Biochemist: The target is a TlpA family protein disulfide reductase from Bacteroides, possibly just one domain of it, and the binder is a nanobody.

Target sequence: MKDTAGKEWGNAEVSGRPMVLNFWYTSCGPCIGEMPELNKWVELYPDVTYLATTFDSAAQIKKIVESRPFRFTQIADELFFFDTFHVSGMPVTILTDKKGIIRHIEEGTGMAKLRYMTDLLKRMVEE

Starting nanobody: EVQLQASGGGFVQPGGSLRLSCAASGSISRFNATGWFRQAPGKEREFVSAITTSGSGTSYYADSVKGRFTISRDNSKNTVYLQMNSLRAEDTATYYCAPVVIIGTLILEYYWGQGTQVTVSS

Folding the sequences together gives this model.
């Protein structure tokens, strides 16, 4: 995967750090609503890889993030996941540990879900 | 939750063939592919092959097995197969299957404790 700045993100690039991978789209109200809490993770746990992926274009992302900060690394035009991953709702957040093992997949968002993921992220950083 | 059961291992001569099976139960909404991994004694676990769960299926192979191994899927049985041909002593390992999430060039896996032994020996 390439981010909007042209950097490639594969298993070698994410290895050795926990990762938060967030799937969103620019017209997703709940996705945008959680961004302030996700941004706190970036400040609190800087030794984690934060990727945000969407089927939307880089231009569509830019329109949103200009007024609504989202401090994750942005990957645009990601259609493969959205065509192949069967979810009941958005956003989708995947947390992996330093070894690249999936520890949690969250579908949707909310205070309880964000708290659970925050606690897990803290544990994974300290492992 | 998805549970995957790997089976079909055994003893085989060099140059021989073996077919491994990976049977799934439960929901597959949290995965987009099934992967095969292997671990030989004293070595790190390595990726072998993967196939996506939707459409006709896209297959992925480690360079060490390309042209010898074929991954396939039977959706009616919720089963993924790994056909291993032209087996070599270097293929001796415990083989594991796991649900995976493939995103571009990323392959993310769940942790698994169970596998099936493949031994290639004269």
């Amino acid at each position: 995967m390439k981010d909007t700045a042209g950097k490639e993100w594969g298993n070698a690039e994410v290895s050795g750090r926990p990762m938060v991978l967030n799937f969103w789209y620019t017209s997703c109200g709940p996705c945008i609503g959680e961004m302030p809490e996700l941004n706190k993770w970036v400040e609190l746990y800087p030794d984690v890889t934060y990727l945000a992926t969407t089927f939307d274009s880089a231009a569509q992302i830019k329109k949103i993030v200009e007024s609504r900060p989202f401090r994750f690394t942005q990957i645009a035009d990601e259609l493969f996941f959205f065509d192949t991953f069967h979810v009941s709702g958005m956003p989708v957040t995947i947390l992996t540990d330093k070894k690249g093992i999936i520890r949690h997949i969250e579908e949707g968002t909310g205070m309880a879900k964000l708290r659970y993921m925050t606690d897990l992220l803290k544990r994974m950083v300290e492992e | 939750e998805v549970q995957l059961q790997a089976s079909g291992g055994g003893f085989v001569q060099p140059g021989g063939s073996l077919r491994l099976s990976c049977a799934a139960s439960g929901s597959i909404s949290r995965f987009n592919a099934t992967g095969w991994f292997r671990q030989a004694p004293g070595k790190e676990r390595e990726f072998v092959s993967a196939i996506t769960t939707s459409g006709s299926g896209t297959s992925y192979y480690a360079d060490s097995v390309k042209g010898r191994f074929t991954i396939s899927r039977d959706n009616s049985k919720n089963t993924v197969y790994l056909q291993m041909n032209s087996l070599r002593a270097e293929d001796t390992a415990t083989y594991y299957c796991a649900p995976v999430v493939i995103i571009g060039t990323l392959i993310l896996e769940y942790y698994w404790g169970q596998g099936t032994q493949v031994t290639v020996s004269s």

How does this design sit?

Structural biologist: Every structure and outcome here is computed, with no binder made or assayed. Numbering runs sequentially along each chain, without an antibody scheme.

CDR3 supplies most contacts. Its I103 lies against target M1, L21, F23 and E78, its L106 against M1, G10, N11 and V14, and its L108 against M19, T96 and I102. Binder T105 hydrogen-bonds to target E8 and the backbones of M1 and W9, while the backbones of binder I107 and E109 bond to target N11 and I102, respectively. In CDR1, R30 meets target I105 and N32 hydrogen-bonds to target T84.

Biochemist: What happens in the first trial, with F31Y and L108P?

Structural biologist: The pair is predicted to be severely damaging. Binder F31 only grazes target F85 beforehand, whereas L108 rests on target M19, T96 and I102. The variant has no reliable pose, so its contacts are unknown. Proline may remove that packing and constrain CDR3, but neither mutation is isolated. The starting design remains the baseline, our best so far.

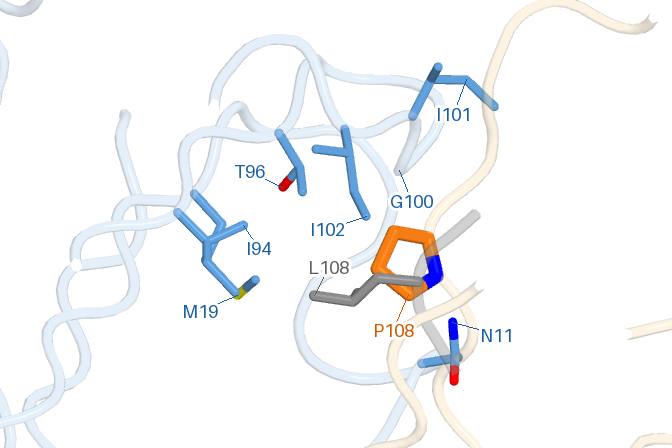
L108P, laid onto the earlier pose near target M19, T96 and I102, with the old side chain gray, the new one orange and target residues blue. Dashes in these pictures mark polar contacts in a single prediction; the text counts only contacts that most of the models share.

Biochemist: And R30L, in CDR1?

Structural biologist: It is predicted to be neutral, so the baseline stands. Like arginine, leucine touches target I105, and it adds E107, while binder T105 loses its bond to target W9. A nonpolar stretch of side chain seems sufficient here.

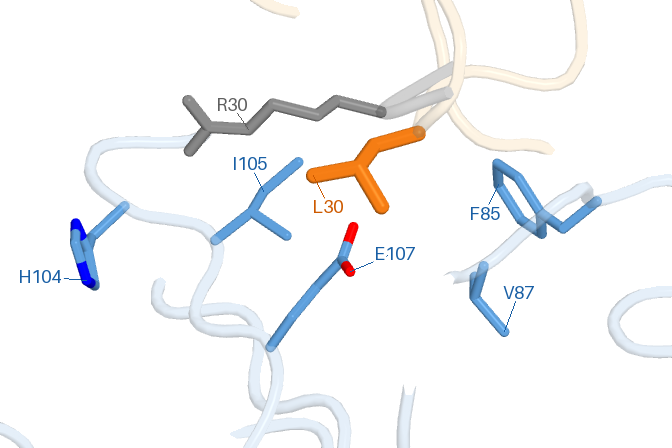
R30L beside target F85, I105 and E107.

Biochemist: How about F31V, I103T and L106W together?

Structural biologist: That variant is predicted to bind worse and is dropped. Binder position 31 still only brushes target F85. Threonine at 103 keeps just F23 of isoleucine's target partners. Tryptophan at 106 reaches target W9, M19 and L51 but leaves N11. Binder G104 gains a backbone bond to target E78, yet T105 loses its bonds to target M1 and W9. Polarity at 103 or bulk at 106 could be responsible.

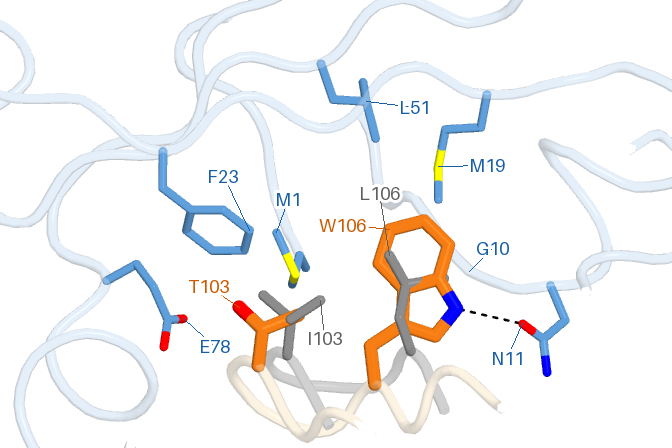
L106W and I103T among target M1, G10, N11, M19, F23, L51 and E78.

Biochemist: What does Y110H do in CDR3?

Structural biologist: It is predicted to be tolerated, with no real gain, and is not kept. Tyrosine lies against target I102 and I105, while histidine only skims I101 and I102. Binder F31 picks up target I102 and I105, and binder V101 reaches I94, which may compensate.

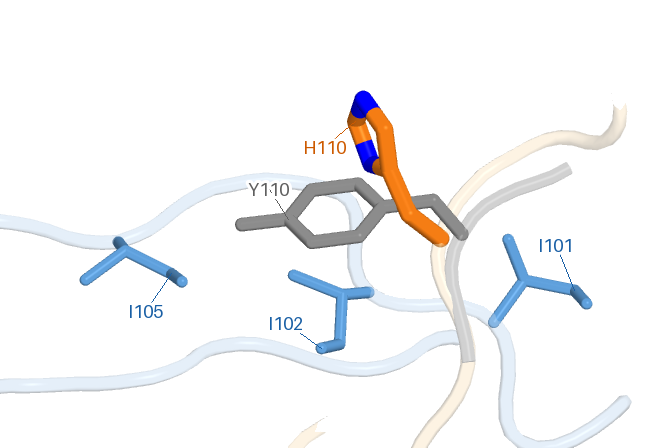
Y110H near target I101, I102 and I105.

Biochemist: And S29T with I102V?

Structural biologist: The predicted effect is neutral, leaving the baseline unchanged. CDR1 position 29 gives up faint contacts with target F85 and H86. In CDR3, valine at 102 meets target F80 just as isoleucine does, so the extra carbon appears dispensable.

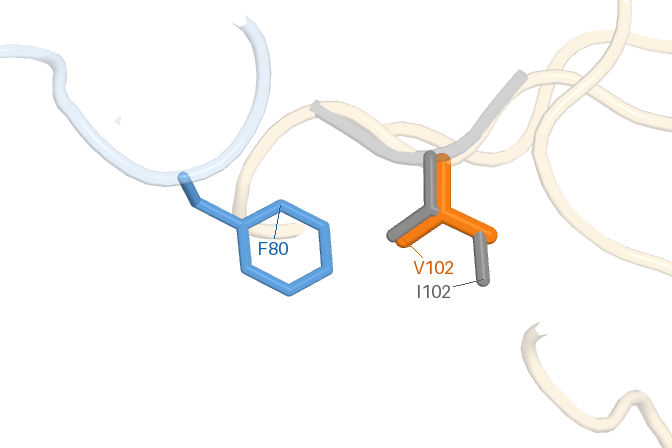
Binder I102V next to target F80.

Biochemist: What about I107V?

Structural biologist: Binding is predicted to stay about the same, so we keep isoleucine. This CDR3 residue bonds to target N11 through its backbone, which valine does equally well, and both side chains are nonpolar and beta-branched.

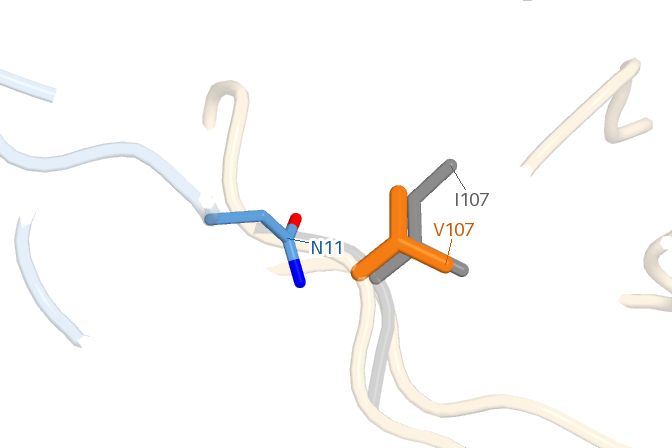
I107V beside target N11.

Biochemist: And S54D, over in CDR2?

Structural biologist: This is also predicted to be neutral and is not adopted. Serine and aspartate both make only glancing contact with target T84, so the position is probably too peripheral for the charge to matter.

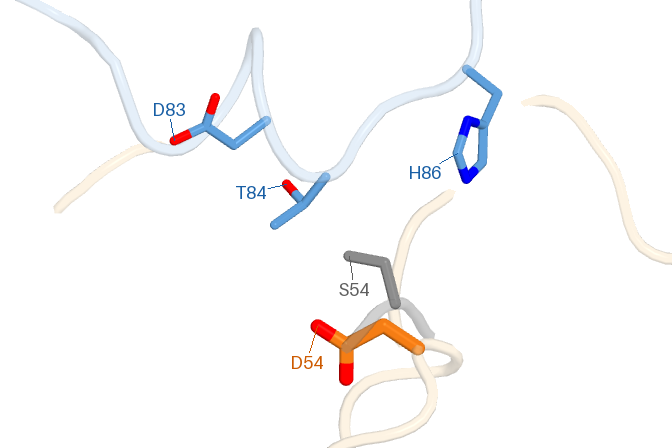
S54D near target D83, T84 and H86.

Biochemist: How do N32L and L108V fare?

Structural biologist: Together they are predicted to be deleterious, and the baseline holds. Leucine at 32 cannot make asparagine's hydrogen bond to target T84, and it leaves T84 and F85 for I105. The shorter valine at 108 keeps target T96 and I102 but misses M19. Binder R30 and F31 find new partners, while T105, L106 and E109 each lose one. Either mutation could account for the decline.

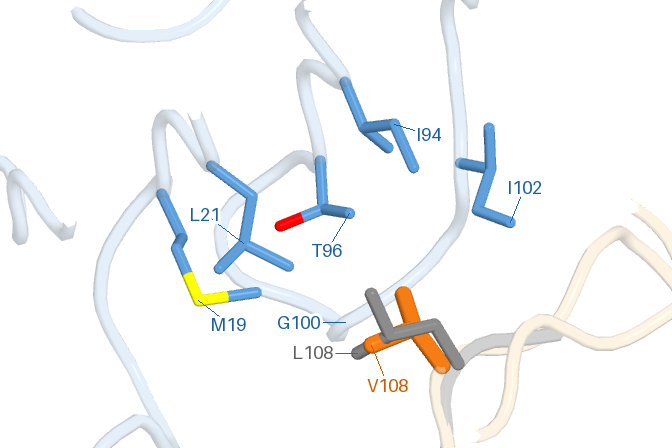
L108V among target M19, L21, I94, T96 and I102.

Biochemist: What if binder I107 becomes asparagine, I107N?

Structural biologist: It is predicted to bind worse, so isoleucine stays. The backbone bond to target N11 survives, and the contacts don't explain the result. Since valine is tolerated, a nonpolar, beta-branched residue may help shape the loop.

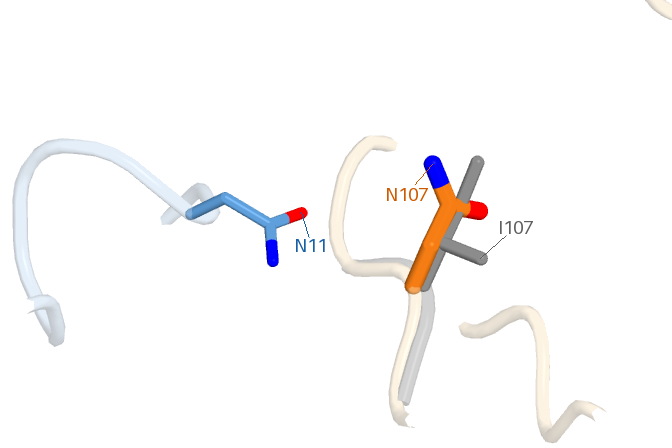
I107N beside target N11.

Biochemist: What comes of R30G, T105D and Y110F?

Structural biologist: The set is predicted to be tolerated, without displacing the baseline. Glycine at 30 retains only light contact with target I105, along with F85. Phenylalanine at 110 preserves tyrosine's packing against target I102 and I105. Aspartate at 105 keeps the bond to target M1, loses those to W9 and E8, and puts a negative charge near E8. That looks unfavorable, but no net cost shows.

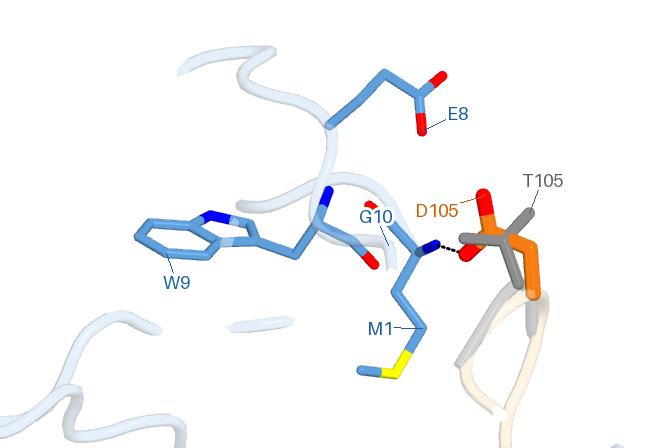
T105D near target M1, E8, W9 and G10.

Biochemist: And I103V on its own?

Structural biologist: It is predicted to be advantageous and becomes the baseline. Valine keeps isoleucine's contacts with target M1, L21, F23 and E78, and adds F81. The smaller side chain may settle more comfortably into this largely hydrophobic patch. Threonine is similar in size, so its poorer packing earlier hints that nonpolar character matters too, though it came with other mutations.

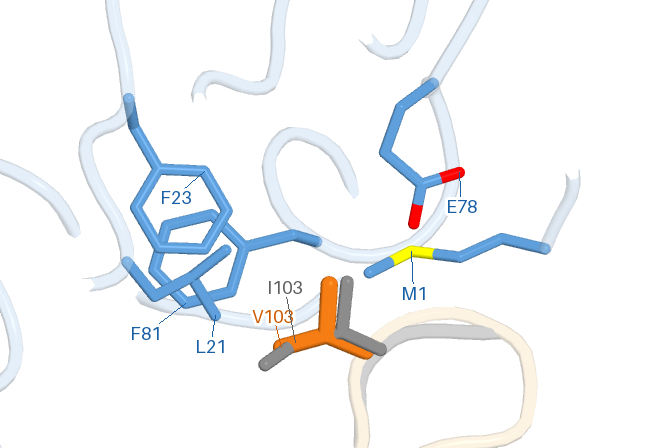
I103V among target M1, L21, F23, E78 and F81.

Biochemist: With V103 in place, what do S29G and Y110D do?

Structural biologist: They are predicted to be damaging and are discarded. Binder position 29 goes from no lasting contact to brushing target H86. At 110, tyrosine's packing against target I102 gives way to slight contact with I101 and I102. A charge beside those isoleucines may be costly, although the glycine could contribute.

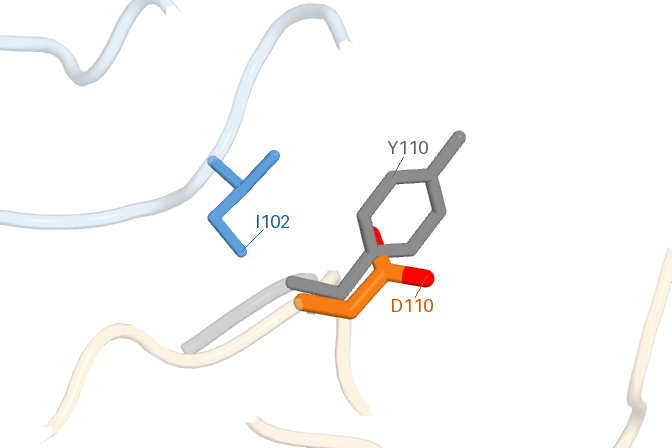
Y110D next to target I102.

Biochemist: What about E109Q with Y110G?

Structural biologist: This pair is predicted to bind better, and both mutations join the baseline. Like glutamate, glutamine at 109 lies against target I101 and bonds backbone to backbone with target I102. Glycine at 110 hardly reaches either, but framework W112 now meets target I101. Binder V101 loses target F81, and V103 loses E78. Removing a charge beside a hydrophobic surface may help, as may freeing the backbone, and the two effects can't be separated.

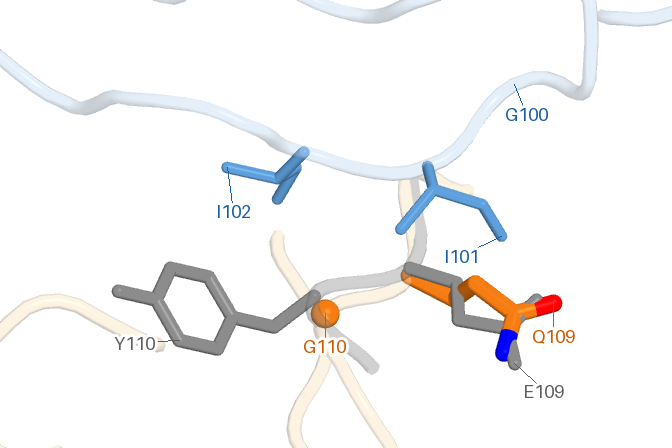
E109Q and Y110G near target G100, I101 and I102.

Biochemist: And L106A with Q109E?

Structural biologist: The prediction is strongly deleterious, so the baseline is retained. Leucine at 106 spans target M1, G10, N11 and V14, while alanine reaches only G10. Binder T105 loses its bonds to target M1 and W9, and Y111 leaves target I101, though N32, V101 and V103 gain contacts. Position 109 keeps its partners, and glutamate is present there in earlier baselines. I therefore suspect mainly the lost leucine, but it isn't isolated.

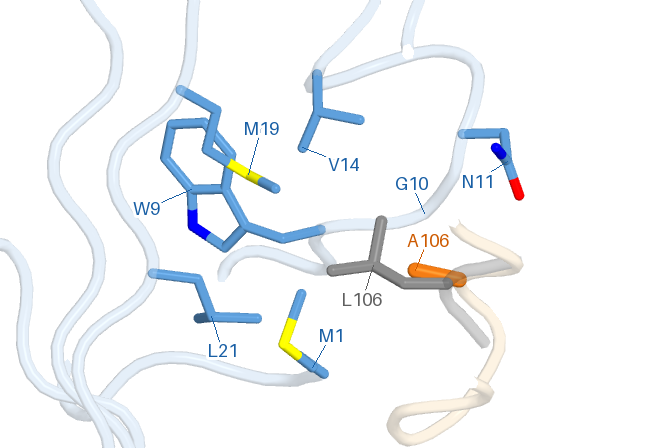
L106A among target M1, W9, G10, N11 and V14.

Biochemist: How does the combination S29G, T34I and V100A come out?

Structural biologist: It is predicted to be beneficial, and all three are carried forward. None of these binder positions holds a steady target contact before or after, though binder R30 gains packing against target F85. The mutations may adjust how CDR1 and CDR3 are presented, but the contacts say little about why, or which matters. Glycine at 29 is acceptable here, which points toward the aspartate as the problem in its earlier pairing with Y110D.

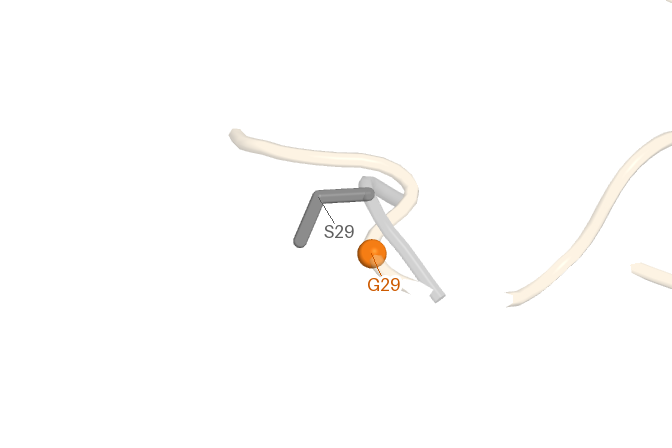
S29G, with no target residue close enough to be drawn.

Biochemist: What happens with N32D and I102L?

Structural biologist: The variant is predicted to bind far worse and is set aside. Aspartate at 32 keeps the hydrogen bond to target T84 but loses asparagine's packing against F80 and T84. Leucine at binder 102 presses on target F80, which isoleucine only grazes in this baseline. The pose shifts, bringing binder V101 and V103 against target F81, while R30 loses target F85, I105 and its salt bridge with E107. The new charge or the altered branching could drive that movement.

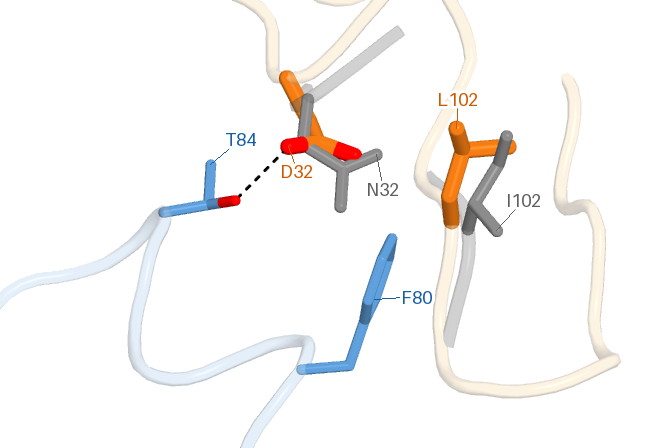
N32D and binder I102L near target F80 and T84.

Biochemist: And R30M, V103Q and L106Y?

Structural biologist: These are predicted to be highly damaging, so the baseline stays. No trustworthy pose emerges to show new contacts. Methionine cannot form R30's salt bridge with target E107. Glutamine brings polarity where V103 meets target M1, F23 and F80, and tyrosine adds bulk where L106 meets target M1, G10, N11 and V14. Any of these could contribute.

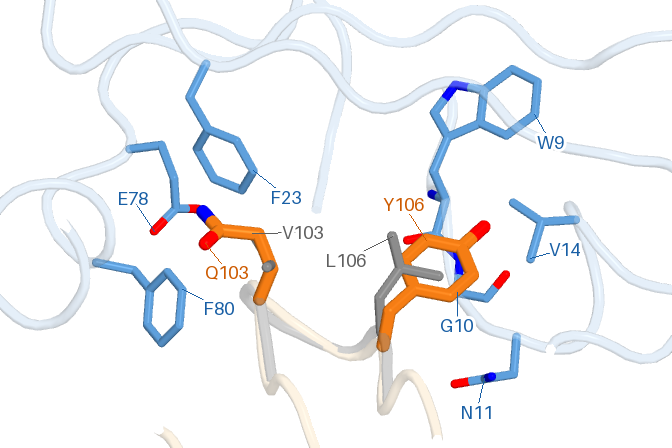
L106Y and V103Q, laid onto the earlier pose near target G10, N11, V14, F23 and F80.

Biochemist: Which design is best overall?

Structural biologist: The one carrying S29G, T34I, V100A, I103V, E109Q and Y110G. It is predicted to bind far better than the start, with a confidently modelled interface.

Final nanobody: EVQLQASGGGFVQPGGSLRLSCAASGSIGRFNAIGWFRQAPGKEREFVSAITTSGSGTSYYADSVKGRFTISRDNSKNTVYLQMNSLRAEDTATYYCAPAVIVGTLILQGYWGQGTQVTVSS

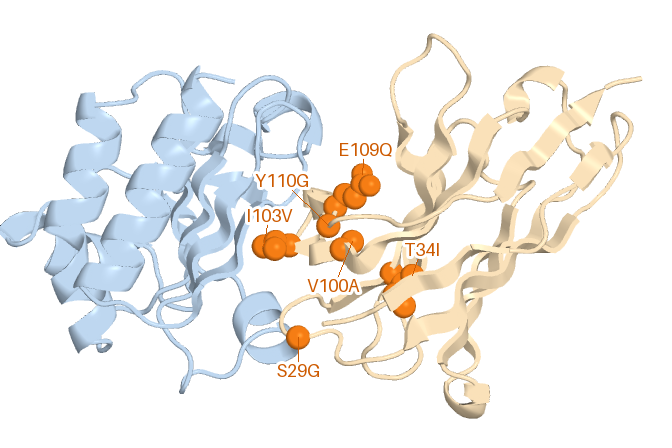
The final complex, with the target pale blue, the binder pale orange and side chains that differ from the start as orange spheres.

Biochemist: So what does this target want from a binder?

Structural biologist: The predictions favor a hydrophobic CDR3 secured by hydrogen bonds. That means a compact valine at 103 against target M1, F23 and F80, leucine at 106 against M1, G10, N11 and V14, and leucine at 108 against M19, T96 and I102. Binder T105 bonds to the backbones of target M1 and W9. Binder positions 107 and 109 bond through their own backbones, with isoleucine or valine preferred at 107, and glutamine at 109 favored alongside glycine at 110.

Around that core, binder V101 and F31 cover target I102, and framework W112 covers I101. Binder N32 bonds to target T84, and framework R45 to the backbone of K99. R30 pairs with target E107, although it appears replaceable in the starting design.

The predictions argue most directly against asparagine at binder 107. From combined mutations, they also caution against polar residues at 103, alanine or large aromatics at 106, proline or valine at 108, leucine at 32 or 102, and aspartate at 32 or 110.